The target is 60S ribosomal protein L14 from Mesangiospermae.

Target sequence: MRYVEIGRLALVNYGKEYGRLLVIVDVIDQNKALVDAPDMVRSQMNLKRLSLTDIKIDIKRVPKKRALIEAMETAEGWNYQAGACKTQKGE

Starting nanobody, numbered sequentially rather than by an antibody scheme: EVKLVESGGGLVQPGGSLRLSCAASGSLSSFLQVGWYRQTPGKQRDLVADILSGGNTKYGDSVKGRFTISRDNTKNTVYLQMNSLKPEDTAVYYCYGRKLYRRYYWGQGTQVTVSS

Predicted structure:
């Protein structure tokens, strides 16, 4: 199930940022969420601009940037072998 | 270890139609984004169409209104219906899928040729 919730990964669904991956860090109201990613400035975004994914990461509401980056790195690499860093580093 | 295999390419006359299929050997629902690019010799690959995980679609300007992308997660297959084909649609069409951290998976390509 793809709920609008803290930790939900989403993609921007139109415009110049189409396809940009980000995470919902807070739900502001029925139309807006606070979103962030390692390479962006945390900002508000209309939920209509977001395509929700099946992926949810474990973060607290409005986490510090460092914690957000760590959570996204962990979600990508840790689940398929001890050497998840190998895929990221051993290119 | 997802593999993507295209089929349905071929030779067709202008104004004709083709339907491309892209079969994924793994779960299609695990992709953030799936779709089609095409390439003519000497040029970069151009986006034809794709579908985001949430169902939103995007089309290249030159194919909008003529091509339709769809997916069937129960069959792990992405489709590209191409109508009103023109000679400029001639290209190798590649299926692709995107996963986390910019991992991209590409099919081998299927040739589409639109000619009299």
């Amino acid at each position: 199930m793809r709920y609008v919730e803290i930790g939900r990964l989403a993609l921007v669904n139109y415009g110049k940022e189409y396809g940009r991956l980000l995470v919902i860090v807070d739900v502001i109201d029925q139309n807006k969420a606070l979103v962030d990613a390692p390479d962006m400035v945390r900002s508000q975004m209309n939920l209509k601009r977001l395509s929700l994914t099946d992926i949810k990461i474990d973060i607290k509401r409005v986490p510090k940037k460092r914690a957000l980056i760590e959570a996204m790195e962990t979600a990508e690499g840790w689940n398929y072998q001890a050497g998840a860093c190998k895929t990221q580093k051993g290119e | 270890e997802v593999k993507l295999v295209e089929s349905g390419g071929g030779l067709v006359q202008p104004g004709g139609s083709l339907r491309l299929s892209c079969a994924a050997s793994g779960s299609l629902s695990s992709f953030l984004q799936v779709g089609w690019y095409r390439q003519t010799p000497g040029k970069q690959r151009d986006l034809v169409a794709d579908i985001l995980s949430g169902g939103n679609t995007k089309y290249g300007d030159s194919v909008k209104g003529r091509f339709t992308i769809s997916r069937d997660n129960t069959k792990n297959t992405v489709y590209l219906q191409m109508n009103s084909l023109k000679p400029e649609d001639t290209a190798v069409y590649y299926c692709y899928g995107r996963k986390l951290y910019r991992r991209y998976y590409w099919g081998q390509g299927t040739q589409v040729t639109v000619s009299s």

Every structure and binding outcome described here comes from computational prediction, not measurement.

## Trial 1: Lys58 and Tyr101

Changing the nanobody's Lys58 to Arg and Tyr101 to Phe gives a design that scores level with the starting sequence, which remains the baseline. In CDR2, arginine lies against target Tyr18 just as lysine does. In CDR3, phenylalanine keeps target Glu76 but trades Met72 and Glu73 for Ala75, while the binder's Leu100 loses touch with Glu76. These conservative replacements seem to rearrange contacts without adding much.

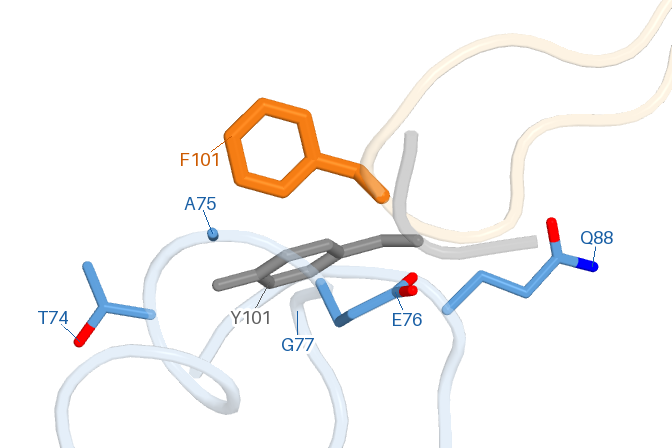
Tyr101 to Phe near target Ala75 and Glu76, with the old side chain gray, the new one orange and target residues blue. In every panel, a dashed line is a polar contact in that particular model; some don't hold up in repeat predictions, and the text doesn't count them.

## Trial 2: Leu52

With Leu52 to Ala, the design underperforms the baseline in silico by a wide margin. This CDR2 leucine nestles among target Leu11, Asn13, Tyr18 and Ser51, and the alanine variant cannot be placed reliably. A methyl group probably leaves too much of that space empty.

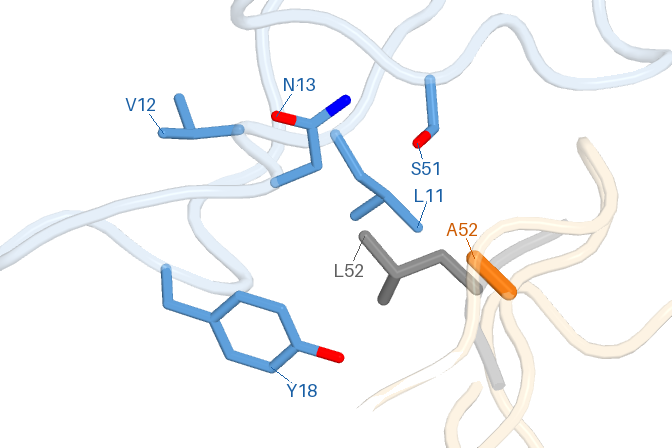
Leu52 to Ala beside target Leu11, Asn13, Tyr18 and Ser51.

## Trial 3: Asn56

Replacing Asn56 with His yields a design expected to be a stronger binder, and it becomes the baseline. The CDR2 asparagine touches target Asn13 and hydrogen-bonds to Ser51. Histidine rests against both and hydrogen-bonds to both. Its ring offers a broader surface while keeping polar nitrogens, which plausibly suits this polar patch.

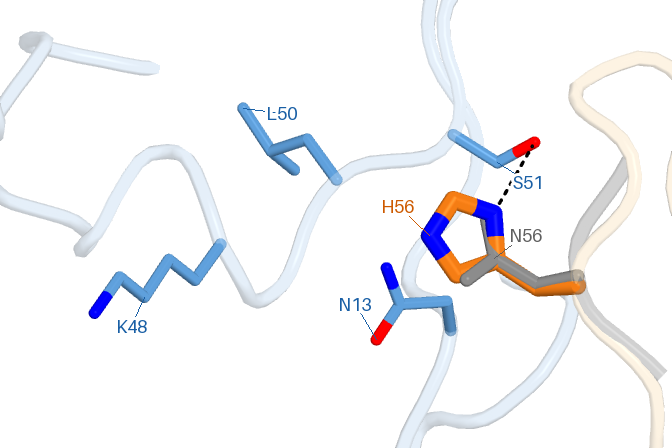
Asn56 to His beside target Asn13 and Ser51.

## Trial 4: Gln33

Gln33 to Val scores far below the baseline. The CDR1 glutamine only grazes target Tyr18, yet the valine variant has no dependable binding position. The contacts do not explain so large a loss.

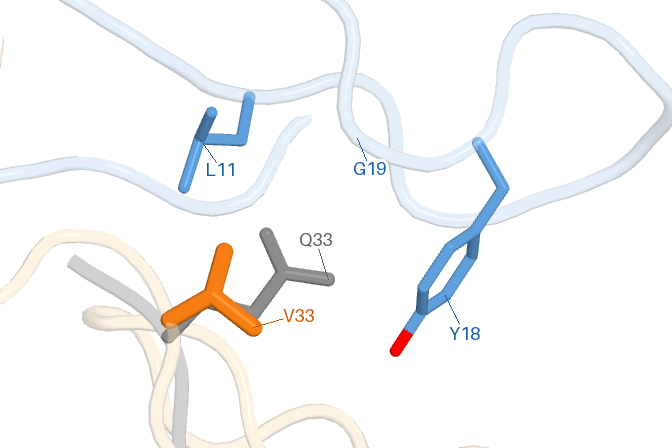
Gln33 to Val near target Leu11, Tyr18 and Gly19.

## Trial 5: Gln33 and Ser53

Together, Gln33 to Phe and Ser53 to His greatly underperform the baseline in silico. The binder's Ser53, in CDR2, hydrogen-bonds through its backbone to target Arg2, but the variant's placement is too uncertain to show what becomes of that bond. Either new ring could crowd the interface.

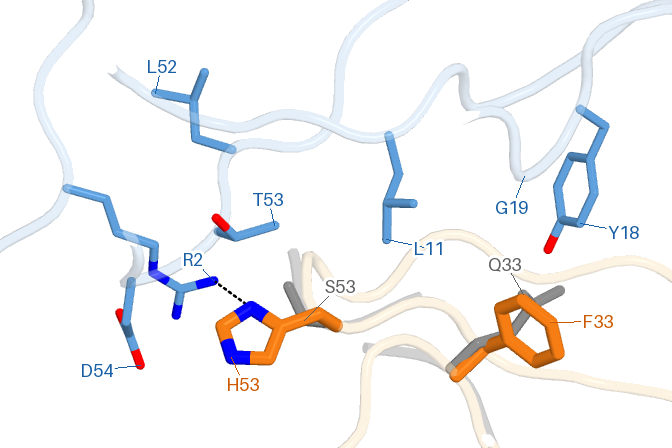
Gln33 to Phe and Ser53 to His near target Arg2, Tyr18 and Thr53.

## Trial 6: Asp50 and Tyr101

A design with Asp50 to Glu and Tyr101 to Leu is expected to be a weaker binder than the baseline. In CDR2, glutamate preserves aspartate's hydrogen bond and contact with target Tyr18. Leucine, however, only skims target Ala75, Glu76 and Gly77, where tyrosine now rests. The binder's His56 also loses target Ser51, and its bond to Asn13 moves to that residue's backbone. Either the longer acid or the missing ring could be responsible.

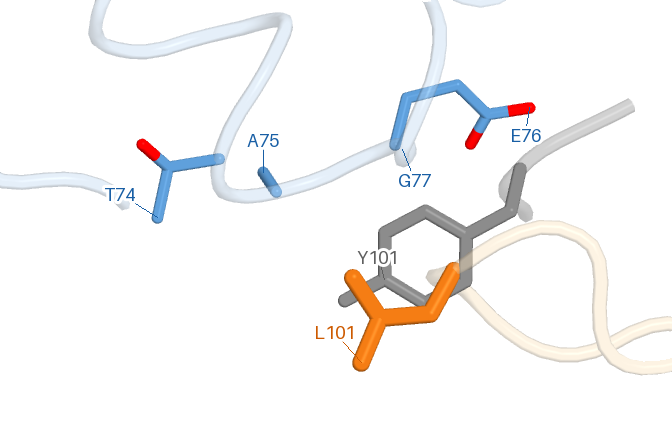
Tyr101 to Leu beside target Ala75, Glu76 and Gly77.

## Trial 7: Tyr101 and Arg102

Tyr101 to Arg with Arg102 to Ala scores about even with the baseline and is not kept. Arg101 retains only target Gly77, while Ala102 gives up a salt bridge to target Glu76 and contact with Trp78. That salt bridge appears dispensable here, although the new arginine may be compensating.

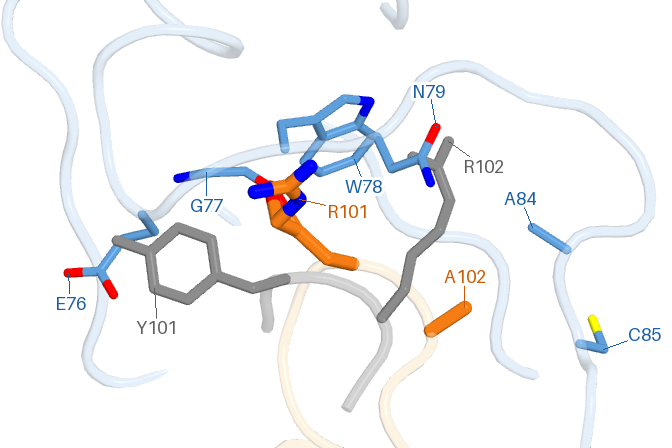
Tyr101 to Arg and Arg102 to Ala near target Glu76, Gly77 and Trp78.

## Trial 8: Ser53, Lys58 and Tyr101

Combining Ser53 to Asn, Lys58 to Ile and Tyr101 to Ile puts the score far below the baseline. The original residues meet target Arg2, Tyr18 and the stretch around Glu76, respectively. With separate parts of the interface altered and no trustworthy complex to inspect, the cause cannot be assigned.

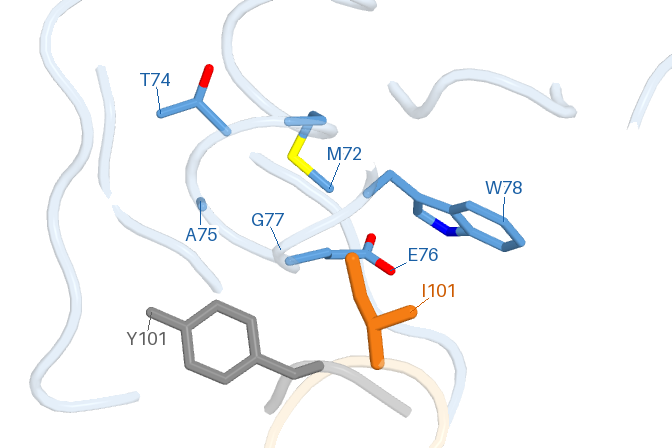
Tyr101 to Ile near target Ala75, Glu76 and Gly77, overlaid on the baseline pose.

## Trial 9: Gly54, Leu100 and Arg102

The variant carrying Gly54 to Trp, Leu100 to Tyr and Arg102 to Ala is expected to be a much weaker binder, and its docking is uncertain. In the baseline, Gly54 of CDR2 makes a backbone hydrogen bond to target Ser51, and Leu100 meets target Ile55, Ala75 and Glu76. Since Ala102 is tolerated in trial 7, the bulky aromatics are the likelier problem.

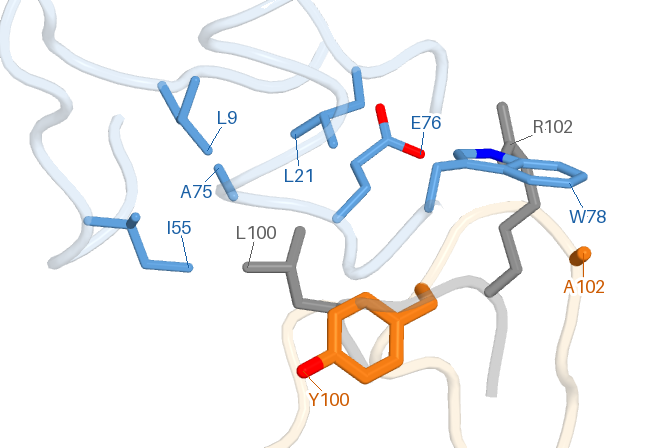
Leu100 to Tyr and Arg102 to Ala near target Ile55, Glu76 and Trp78, overlaid on the baseline pose.

## Trial 10: Asp50, Gly54 and Tyr101

With Asp50 to Ser, Gly54 to Pro and Tyr101 to His, the design severely underperforms in silico. It also docks differently. Position 50 leaves target Tyr18 for Tyr80, and position 54 leaves target Ser51 for Arg20 and the Pro38 loop. His101 meets target Asp54 and Ile55, with a backbone bond to Glu76. Serine's shorter reach or proline's rigid backbone may undermine the original CDR2 fit.

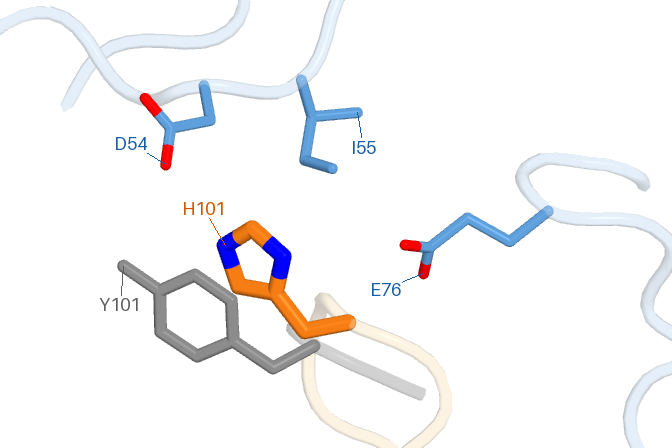
Tyr101 to His beside target Asp54, Ile55 and Glu76.

## Trial 11: Leu32, Gln33 and Arg102

Leu32 to Phe, Gln33 to Glu and Arg102 to Lys jointly score far below the baseline. The CDR1 leucine normally leans on target Thr53, but no credible arrangement emerges for this variant. Extra bulk at 32, a new charge at 33 or altered contact with target Glu76 and Trp78 could each contribute.

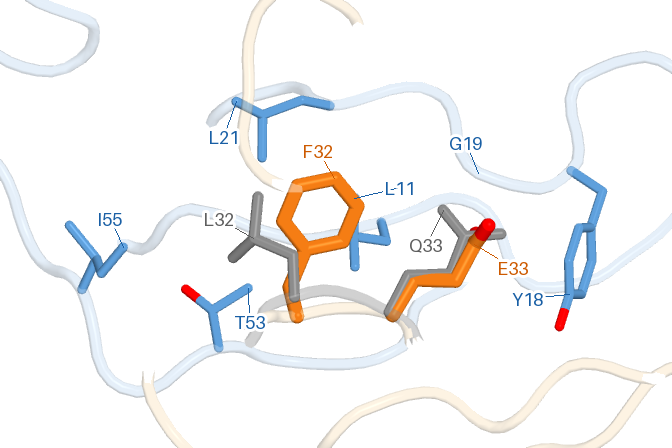
Leu32 to Phe and Gln33 to Glu near target Tyr18, Leu21 and Thr53, overlaid on the baseline pose.

## Trial 12: Leu52

Changing the binder's Leu52 to Thr is expected to make a much weaker binder. Threonine still reaches target Leu11, Tyr18 and Ser51, and adds a hydrogen bond to Ser51, but loses Asn13. Elsewhere, the binder's His56 gains a backbone bond to target Tyr18, and Leu100 loses target Ala75. Alongside the alanine result, this suggests that leucine's hydrophobic volume matters more than added hydrogen bonds.

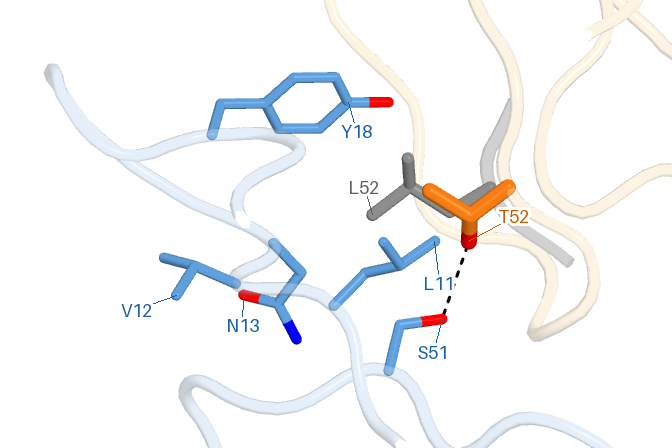
Leu52 to Thr among target Leu11, Asn13, Tyr18 and Ser51.

## Trial 13: Lys58 and Arg102

The pairing of Lys58 to Gly and Arg102 to Lys falls far below the baseline in score, and the modelled complex is unreliable. Glycine removes the chain that lies along target Tyr18, whereas lysine at 102 keeps a positive charge for target Glu76. The glycine looks more disruptive, though neither replacement is tested alone.

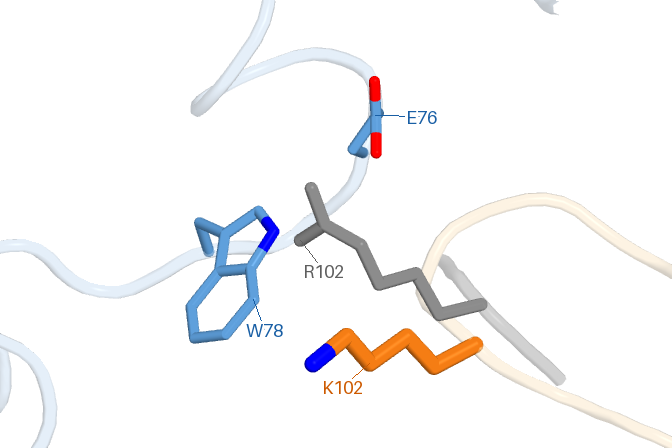
Arg102 to Lys near target Glu76 and Trp78, overlaid on the baseline pose.

## Trial 14: Gly54, Arg98 and Arg102

Introducing Gly54 to Leu, Arg98 to His and Arg102 to Ser makes the design underperform heavily in silico. Arg98 of CDR3 reaches the backbone of target Gly19 with a hydrogen bond that the shorter histidine may be unable to make. Leucine might also crowd the approach to target Ser51. No convincing complex is available to distinguish these possibilities.

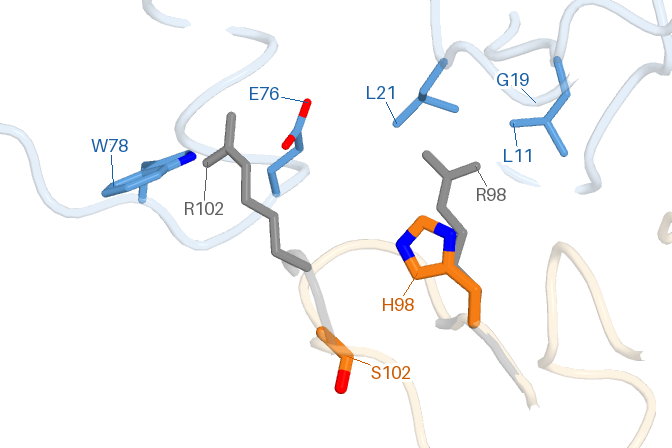
Arg98 to His and Arg102 to Ser near target Gly19, Glu76 and Trp78, overlaid on the baseline pose.

## Trial 15: Ser53 and Tyr101

Ser53 to Thr with Tyr101 to Trp outperforms the baseline in silico, and both replacements are carried forward. Where tyrosine lies along target Ala75 to Gly77, tryptophan settles against Leu9, Leu21 and Val23 on the target's strands and Met72 on a helix. It also hydrogen-bonds to the backbone of target Leu21 and, through its own backbone, to Glu76. A large nonpolar ring with an NH donor seems well matched to this site.

The binder's Thr53 hydrogen-bonds to target Arg2 and adds contact with target Thr53. Meanwhile, Leu32 gains target Leu21 and Ile55, and His56 swaps its bond to target Asn13 for a backbone bond to Tyr18. The binder's Leu52 and Gly54 lose target Ser51. This trial cannot divide the credit between the replacements.

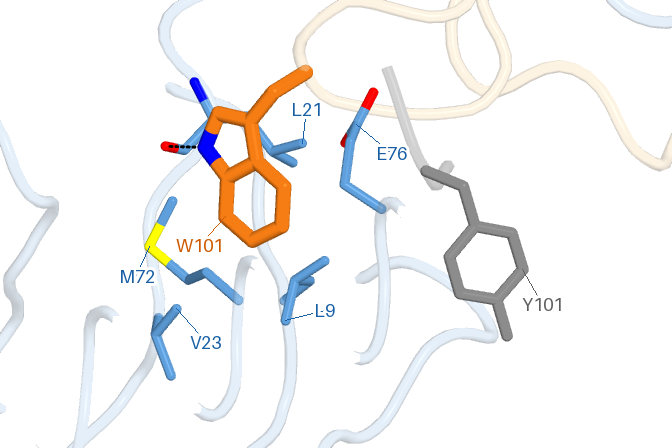
Tyr101 to Trp among target Leu9, Leu21, Val23, Met72 and Glu76.

## Trial 16: Leu32, Leu100 and Arg103

The combination of Leu32 to Ile, Leu100 to Gly and Arg103 to Lys scores above the baseline and takes its place. Isoleucine keeps target Leu21, Thr53 and Ile55 and adds Leu11, extending the hydrophobic contact. Gly100 only brushes target Leu21 and Glu76, while Trp101 now presses against Glu76, perhaps using room that leucine vacates. In CDR3, Lys103 keeps the backbone bond to target Glu76 and lies against it, but loses arginine's bond to that residue's backbone. The gain belongs to the set as a whole.

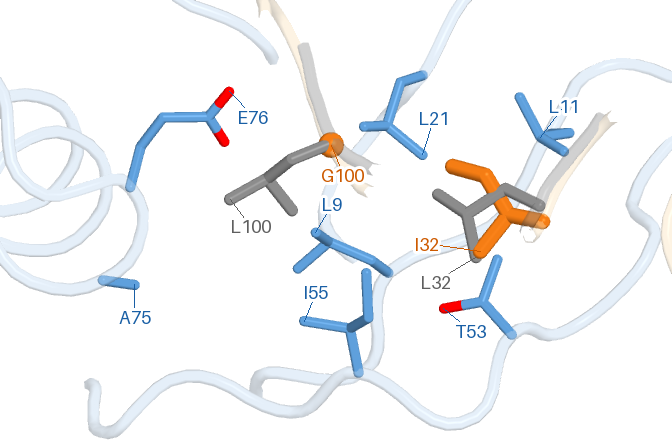
Leu32 to Ile and Leu100 to Gly near target Leu11, Leu21, Ile55 and Glu76.

## Trial 17: Thr53

Reverting the binder's Thr53 to Ser gives what is expected to be a weaker binder. Serine bonds to target Arg2 through its own backbone and to the backbone of target Leu52, but loses contact with target Thr53. The side chains differ by just a methyl group, so threonine's extra packing probably earns its place.

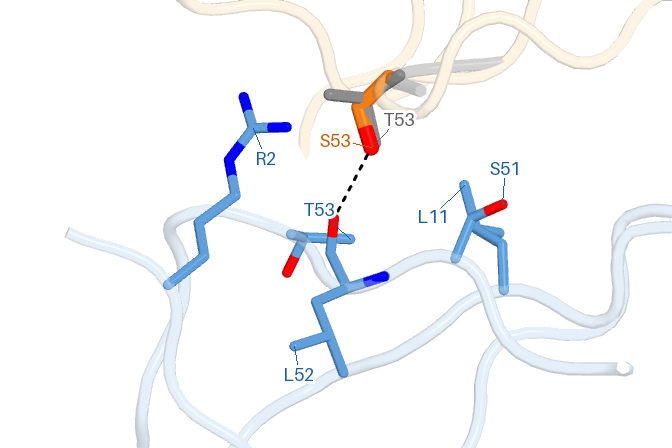
Thr53 to Ser beside target Arg2, Leu52 and Thr53.

## Trial 18: His56 and Arg102

With His56 to Asn and Arg102 to Leu, the score drops far below the baseline. The nanobody shifts, and Asn56 makes no lasting contact where histidine meets target Asn13 and Tyr18. Leu102 loses the backbone bond to target Glu76 and the contact with Trp78, only grazing Glu76 and Thr87. The binder's Trp101 also slips off target Leu9 and Val23, and its Thr53 off target Thr53. The reversion agrees with trial 3, but the leucine may share responsibility.

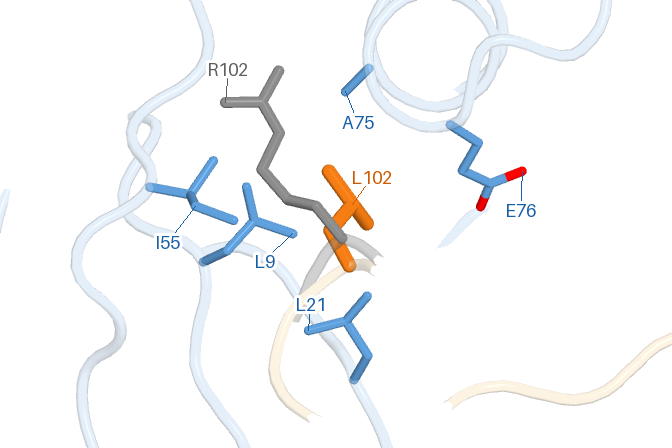
Arg102 to Leu near target Ala75 and Glu76.

## Trial 19: Ile32, Asp50 and Arg98

A design bearing Ile32 to Trp, Asp50 to Ser and Arg98 to Leu greatly underperforms the baseline in silico, with no well-defined placement. Tryptophan may overfill isoleucine's site by target Leu11 and Leu21. Serine may fall short of target Tyr18, and leucine's side chain cannot hydrogen-bond to target Gly19. Any of these could account for the loss.

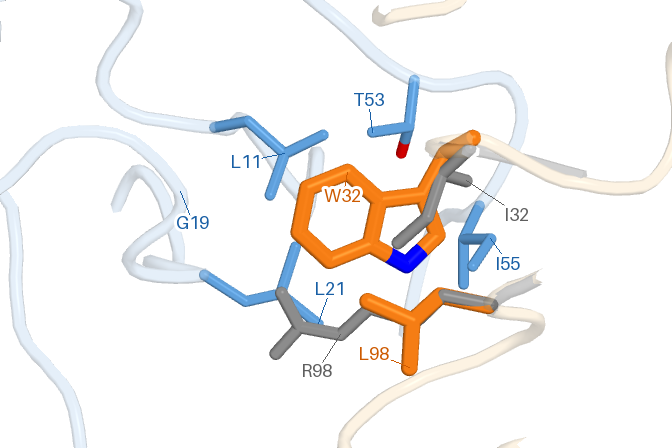
Ile32 to Trp and Arg98 to Leu near target Leu11, Gly19 and Leu21, overlaid on the baseline pose.

## The final design

The best design is the one from trial 16, which scores far above the start and has a confidently predicted interface. It carries Leu32 to Ile, Ser53 to Thr, Asn56 to His, Leu100 to Gly, Tyr101 to Trp and Arg103 to Lys.

Final sequence: EVKLVESGGGLVQPGGSLRLSCAASGSLSSFIQVGWYRQTPGKQRDLVADILTGGHTKYGDSVKGRFTISRDNTKNTVYLQMNSLKPEDTAVYYCYGRKGWRKYYWGQGTQVTVSS

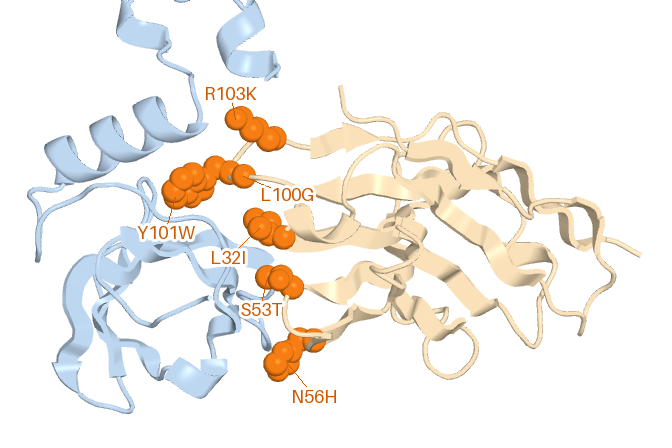
The final complex, with the target pale blue, the binder pale orange and side chains that differ from the start as orange spheres.

## What this target wants

The predictions favor hydrophobic side chains fitted to the target's strands: Ile32 against target Leu11, Leu21 and Ile55, and Trp101 against target Leu9, Leu21, Val23 and the helical Met72. Both arrive with other replacements, so their individual contributions are inferred. Single replacements give firmer support for the binder's Leu52 by target Leu11 and Tyr18, Thr53 by target Arg2 and Thr53, and His56 by target Asn13.

Around these, the favored design keeps Asp50 and a long side chain at 58 on target Tyr18, with Arg98 reaching the backbone of target Gly19. Gly100 needs no side chain, and Arg102 and Lys103 hold target Glu76 through backbone hydrogen bonds.

The predictions argue against shrinking the binder's Leu52, and for keeping Gln33 despite its slight contact. Aromatics at 32, replacements of Gly54 or Arg98, and glycine or isoleucine at 58 appear only in combinations that score far lower, so they call for caution without being individually ruled out.